Interviewer: The target, a GNAT superfamily N-acetyltransferase from Microlunatus, has this sequence: MIEIRPAAAGETAALVDCHLACWREAYREYASEAYLANVSGGRSARISYWTTKIDNGRAPWLALDDGEVIGLADAGPTEDDDLRPGLELFMIYVRAAHWGAGVGHRLLEAAIGDQPASLWVLDGNDRAVGFYRRHGFRPDGARKLHPGFRRPIIRMIRGRS

The starting design, an 83-residue minibinder, is: MYDYEKLLKKIIKEAKEILEKKGYDGPVSLFITEDGNLVIQYSPDVFVLVNIWEDDDDILYYEFTYFGKSGSEIVYYPRIFKD

Folding the sequences together gives this model.
């Protein structure tokens, strides 16, 4: 049984571990070996960061399979100058073993519902781009280089218009 | 052989520049986490995480990740330390 709910204060370690595992699964083919070795850093700092966010009432959404964290999503105010004030989906991840089971859709609905929003996605990540297109997102023309991957990321938006 | 005092000074200066460009001008804390990461912290929810590594050609890199109050996480292009 998959449950979708906000993260609780005692769950930050499991949340961070899921995030890092999902990140490695999603980006294995895009990152250098040296960079991949670097990504496992920062677990302690990330746990502290998410603990602060949860304590401040800004918990991310979790997907749990029989109590095991298998996905997460987080959204909040965009820092993109040309879109603020506005909602940004900062991340949505599902463990690869659970892809194709509708978990991503449920996390997206929990995090942003049917609201207008923006996001950044790796150009060429066809699975993710396809997922976002099915949920009403379209590229808006903004692009930048993701410094860690040295690959383009594109912005996609979903609005009322 | 690297001049680690020079490296640390560059890291602190450059991390503070990141924070200042985000509007966080003022005193920071500097500490090393239990898992060995250097952090330049303005507040518990606004800080710069530093990752340092050496590649196969003995080139020393350092990379900043900004964690912001809104929830954004911004990775900056890795920088090369030259003595």

Where do they meet?

Designer: The binder's strands and loops lie against a helical stretch of the target, including Tyr35, Asn38, Arg46 and Tyr49, and reach toward the target's Glu79, Phe90 and the loop around Pro147. All structures and outcomes here are computed, and none has been tested by experiment. Each step modifies the baseline, the best design so far.

Interviewer: What does Y77K do in the binder's loop?

Designer: It underperforms the starting design in silico, so tyrosine stays. Tyr77 lies against the target's Pro147 and Arg150, hydrogen bonding to the arginine. Lysine still touches Arg150 but loses the bond and the proline contact, and setting two positive charges together probably adds to the cost.

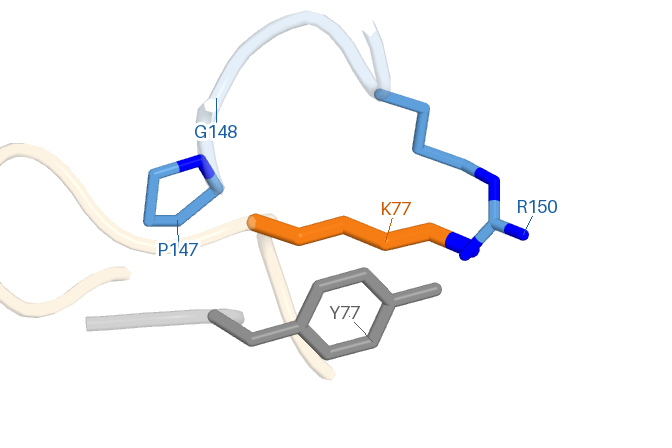
Y77K beside the target's Pro147, Gly148 and Arg150, with the old side chain gray, the new one orange and target residues blue. These views use one predicted model apiece and draw its polar contacts as dashes; the description keeps to bonds found in a majority of the models.

Interviewer: And E63Q, on the fourth strand?

Designer: This replacement outperforms in silico and becomes the baseline. Glu63 rests on the target's Tyr35, whereas glutamine rests on Val39. The binder's Val75 also gains contact with Val39 and a backbone hydrogen bond to the target's Gly148. A neutral side chain may suit this partly nonpolar patch better.

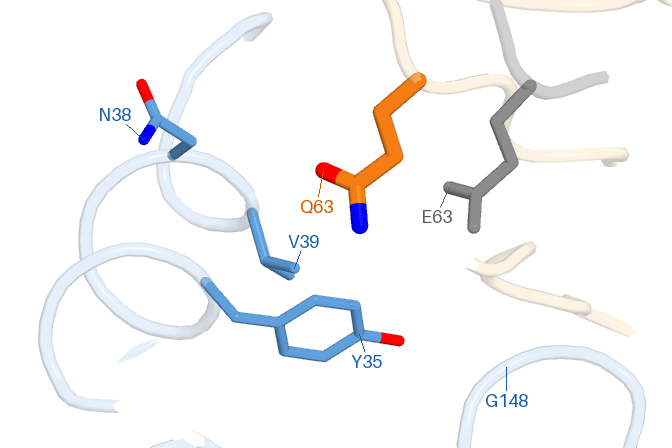
E63Q with the target's Tyr35, Asn38, Val39 and Gly148.

Interviewer: How about G68L, on the same strand?

Designer: It underperforms badly in silico and is dropped. Leucine keeps glycine's backbone hydrogen bond to the target's Tyr49 without adding a contact, while the binder's Val75 loses touch with the target's Val39. Such small shifts hardly explain so large a decline.

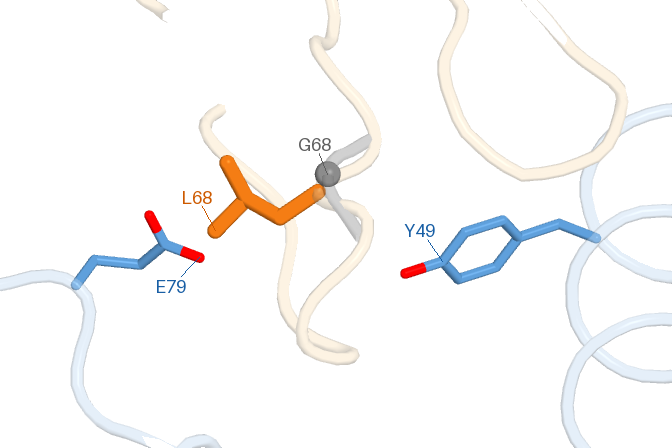
G68L with the target's Tyr49 and Glu79.

Interviewer: What about D35S and P44R in loops, together with F67Q on the fourth strand?

Designer: The trio underperforms by a wide margin in silico and is discarded. In the baseline, Asp35 hydrogen bonds to the backbone of the target's Ser44, Pro44 grazes the target's Thr52, and Phe67 lies on the target's Arg46 and Tyr49. The variant has no reliable predicted placement, so I cannot describe new contacts or single out a cause.

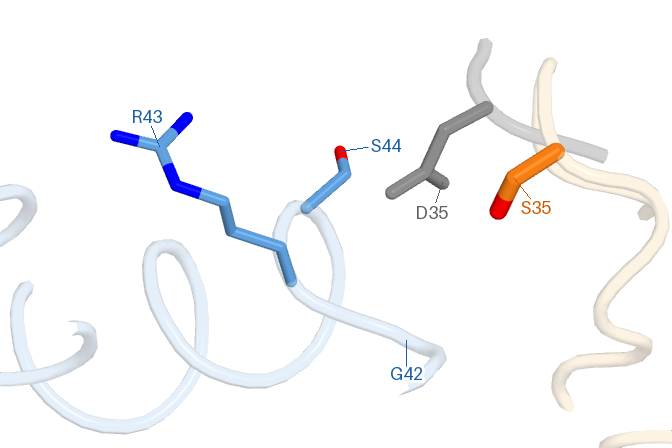
D35S, laid onto the earlier design's pose, with the target's Gly42, Arg43 and Ser44.

Interviewer: Next, N51Q on the third strand with Q63M?

Designer: Together they outperform the baseline in silico, and both are kept. Asn51 only brushes the target, but the longer glutamine hydrogen bonds to the backbone of the target's Asn38 and lies against Gly41. Met63 retains the target's Val39 and adds Asn38. Extra reach plausibly helps, though this step cannot divide the credit.

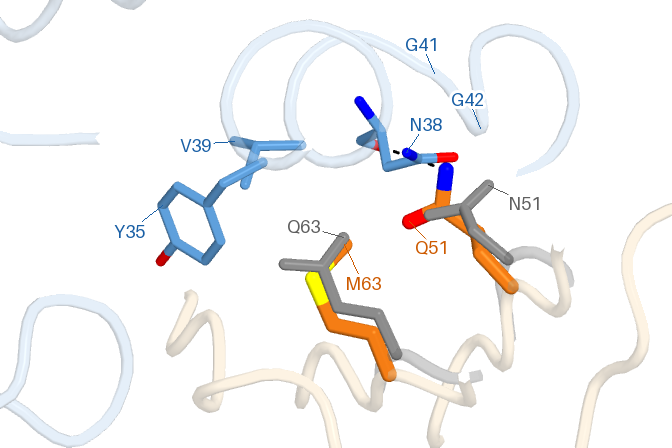
N51Q and Q63M with the target's Tyr35, Asn38, Val39, Gly41 and Gly42.

Interviewer: What happens with E73I, on the fifth strand?

Designer: Isoleucine outperforms glutamate in silico and joins the baseline. Glu73 forms a salt bridge with the target's Arg46; Ile73 instead settles against the target's Tyr49 and Trp50. Covering those aromatic rings seems worth more than the charge pair, even as the binder's Ser70 and Ser72 lose hydrogen bonds to the target's Glu79.

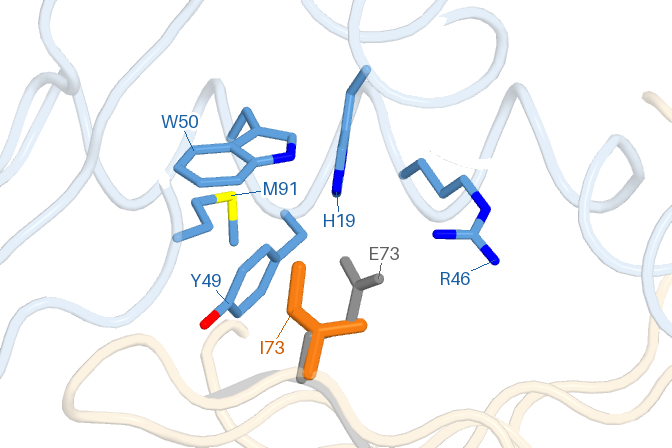
E73I with the target's His19, Arg46, Tyr49, Trp50 and Met91.

Interviewer: And F67W?

Designer: In silico it underperforms heavily, so phenylalanine remains. Tryptophan touches the same target residues, Arg46 and Tyr49. Elsewhere, the binder's Asn37 loses its hydrogen bond to the backbone of the target's Gly42. The larger ring may nudge the binder out of position, but the contacts leave that uncertain.

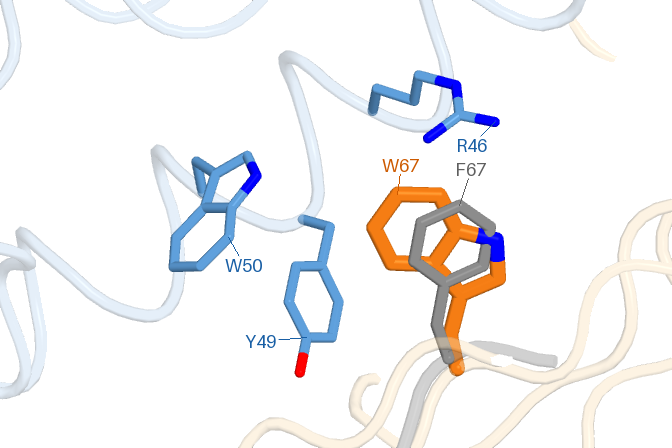
F67W with the target's Arg46, Tyr49 and Trp50.

Interviewer: Suppose M63F comes with G68A?

Designer: The pair roughly ties in silico, leaving the baseline as it is. Met63 touches the target's Asn38 here, and phenylalanine touches both Asn38 and Val39. Ala68 preserves the backbone bond to the target's Tyr49. Both seem tolerated, although opposing effects could cancel.

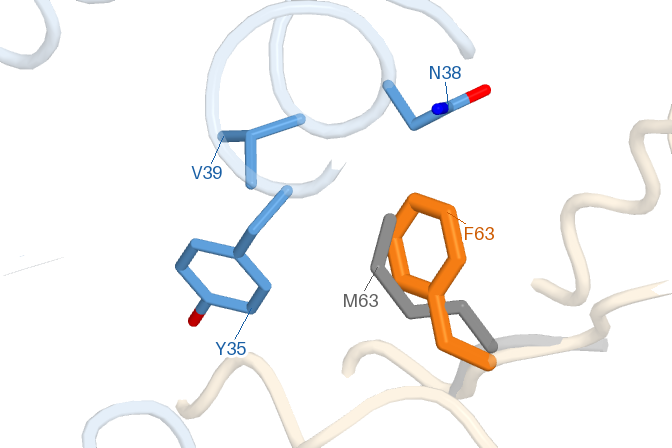
M63F with the target's Tyr35, Asn38 and Val39.

Interviewer: What of Q51E, F67W and G68V together?

Designer: They underperform severely in silico, and none is retained. The baseline residues engage the target's Asn38, Gly41, Arg46 and Tyr49, but the variant cannot be placed with confidence. Glutamate cannot donate a hydrogen bond as glutamine does, which might matter. Still, F67W is costly alone, so the others' roles remain unclear.

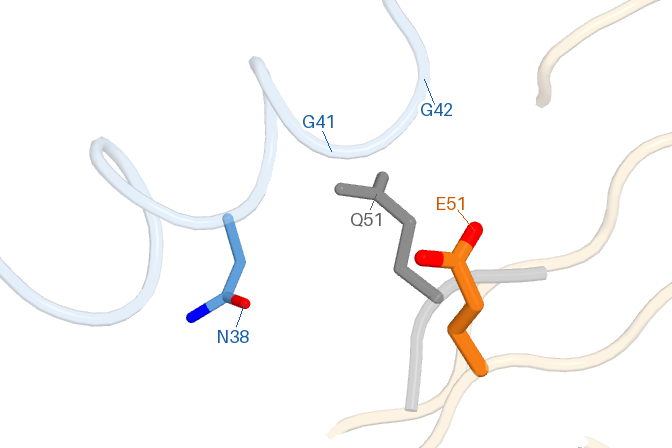
Q51E with the target's Asn38, Gly41 and Gly42.

Interviewer: How does S72K fare on the fifth strand?

Designer: It comes out about level in silico and is not adopted. Ser72 makes only glancing contact, while lysine stretches across the target's Glu79 and Phe90 to form a salt bridge with Glu88. It also approaches the target's positively charged Lys144, and the binder's Val75 loses a backbone bond to the target's Tyr35, possibly offsetting the gain.

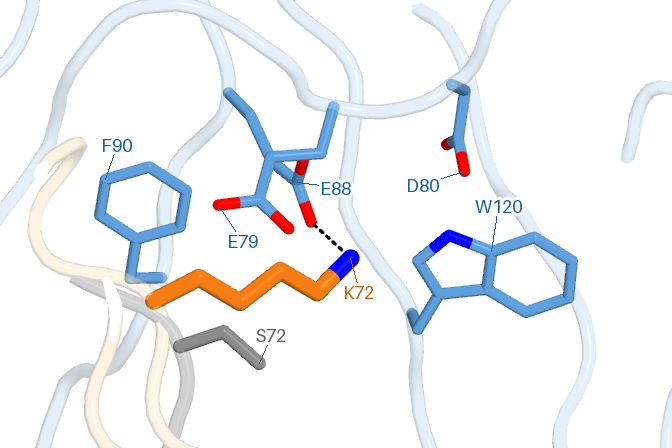
S72K with the target's Glu79, Asp80, Glu88, Phe90 and Trp120.

Interviewer: And the combination of F67W, I73H and Y77L?

Designer: This greatly underperforms in silico and is set aside. In the baseline, Phe67 and Ile73 cover the target's Arg46, Tyr49 and Trp50, while Tyr77 engages the target's Pro147, Gly148 and Arg150. No dependable pose emerges for the variant, and with F67W present again, I cannot judge histidine or leucine separately.

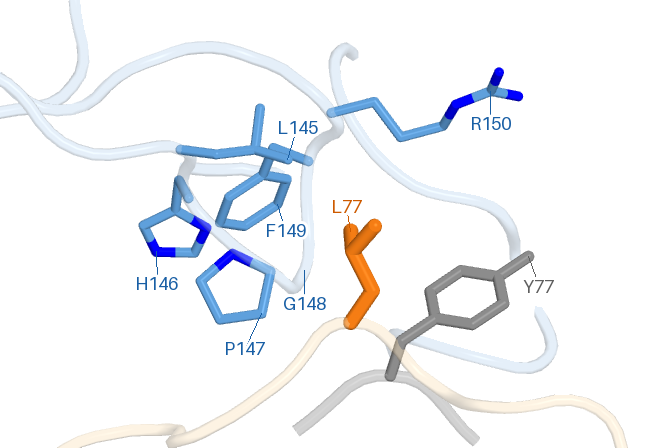
Y77L with the target's loop from Leu145 to Arg150.

Interviewer: What about K69A, in the loop after the fourth strand?

Designer: Essentially nothing changes in silico, and lysine stays. Either residue merely skims the target's Arg58, which suggests this side chain contributes little.

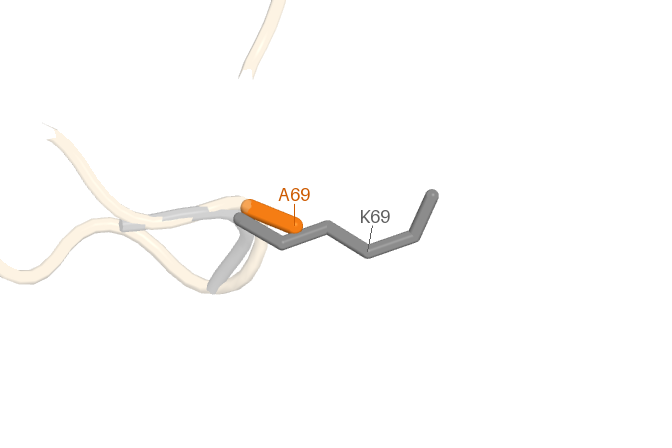
K69A, with no target residue near enough to be drawn.

Interviewer: Now W53Y on the third strand, with G68L and S72K?

Designer: This set outperforms in silico and becomes the baseline. Tyr53 keeps tryptophan's contact with the target's Asn38. Leu68 holds the backbone bond to the target's Tyr49 and now also touches Glu79. Lys72 lies along the target's Glu79 and Phe90 and pairs with Glu88, while the binder's Lys22 gains a salt bridge to Glu79.

Alone, G68L does much worse on an earlier baseline and S72K is neutral. They may cooperate around the target's Glu79, but Tyr53 or the intervening replacements could also account for the difference.

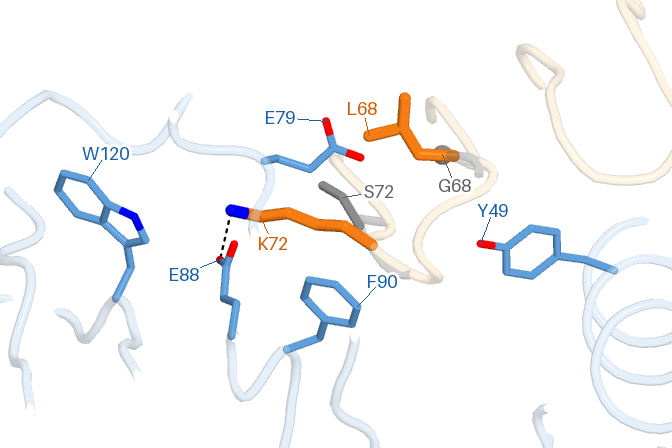
S72K and G68L with the target's Tyr49, Glu79, Glu88, Phe90 and Trp120.

Interviewer: What comes of K22L in the first helix, F47H on the third strand, and K72R?

Designer: They underperform sharply in silico, so the baseline stands. Leu22 has no steady contact, forfeiting lysine's salt bridge and hydrogen bond with the target's Glu79. His47 keeps the target's Tyr49 but loses Ala45. Arg72 pairs with the target's Asp80 as well as Glu88, yet sits near Lys144. The binder's Ile73 also leaves the target's Trp50. Any of these could contribute.

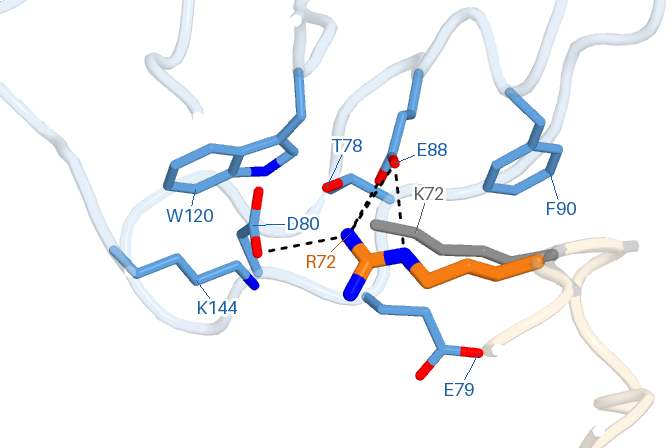
K72R with the target's Thr78, Glu79, Asp80, Glu88, Phe90, Trp120 and Lys144.

Interviewer: And M63Q?

Designer: Glutamine about matches methionine in silico, and Met63 stays. Contact with the target's Tyr35 and Val39 gives way to a hydrogen bond with Asn38, apparently an even trade. That hints that Gln51 drives the earlier paired gain, though the background differs.

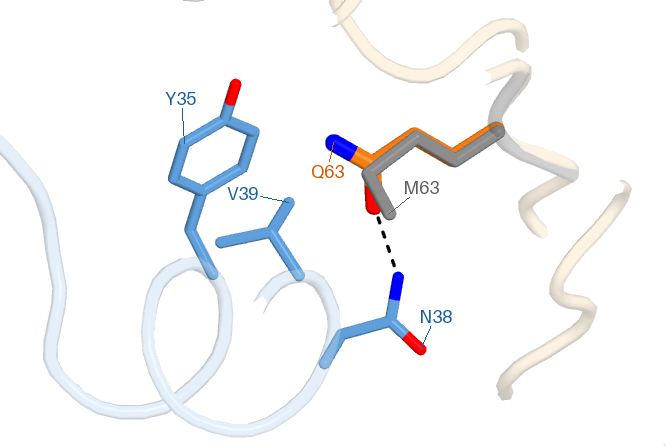
M63Q with the target's Tyr35, Asn38 and Val39.

Interviewer: Which design comes out best overall?

Designer: The one carrying N51Q, W53Y, E63M, G68L, S72K and E73I. It far outperforms the start in silico, with a confidently predicted interface. Its sequence is: MYDYEKLLKKIIKEAKEILEKKGYDGPVSLFITEDGNLVIQYSPDVFVLVQIYEDDDDILYYMFTYFLKSGKIIVYYPRIFKD

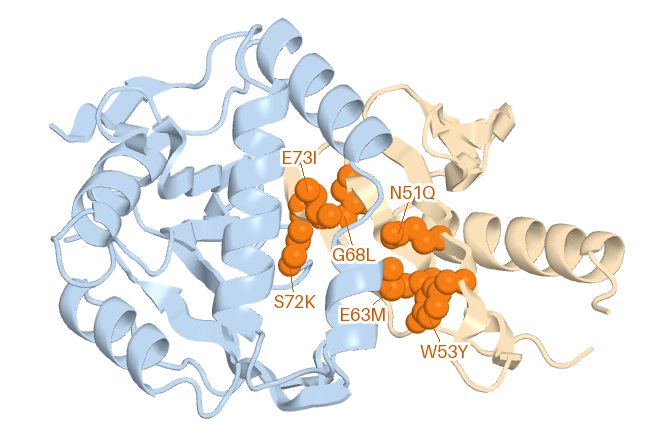
The whole final complex, with the target pale blue, the binder pale orange and side chains that differ from the start as orange spheres.

Interviewer: So what does this target want from a binder?

Designer: The predictions favor nonpolar cover for the target's Ala45, Tyr49 and Trp50, supplied by the binder's Phe47, Phe67 and Ile73. They favor a hydrogen bond donor such as Gln51 reaching the backbone of the target's Asn38, and an uncharged residue at binder position 63, where glutamine and methionine both serve.

At the target's acidic Glu79 and Glu88, the best model places the binder's Lys22 and Lys72 with Leu68 alongside, an arrangement supported only as a group. The binder's Val75 and Tyr77 hold the target's Pro147 and Gly148 through backbone bonds, and its Asp35 engages the backbone of the target's Arg43 and Ser44.

The predictions argue against lysine at binder position 77, beside the target's Arg150, against tryptophan at 67, and against glutamate at 63 or 73. They also caution against assuming that leucine at 68 helps regardless of its neighbors.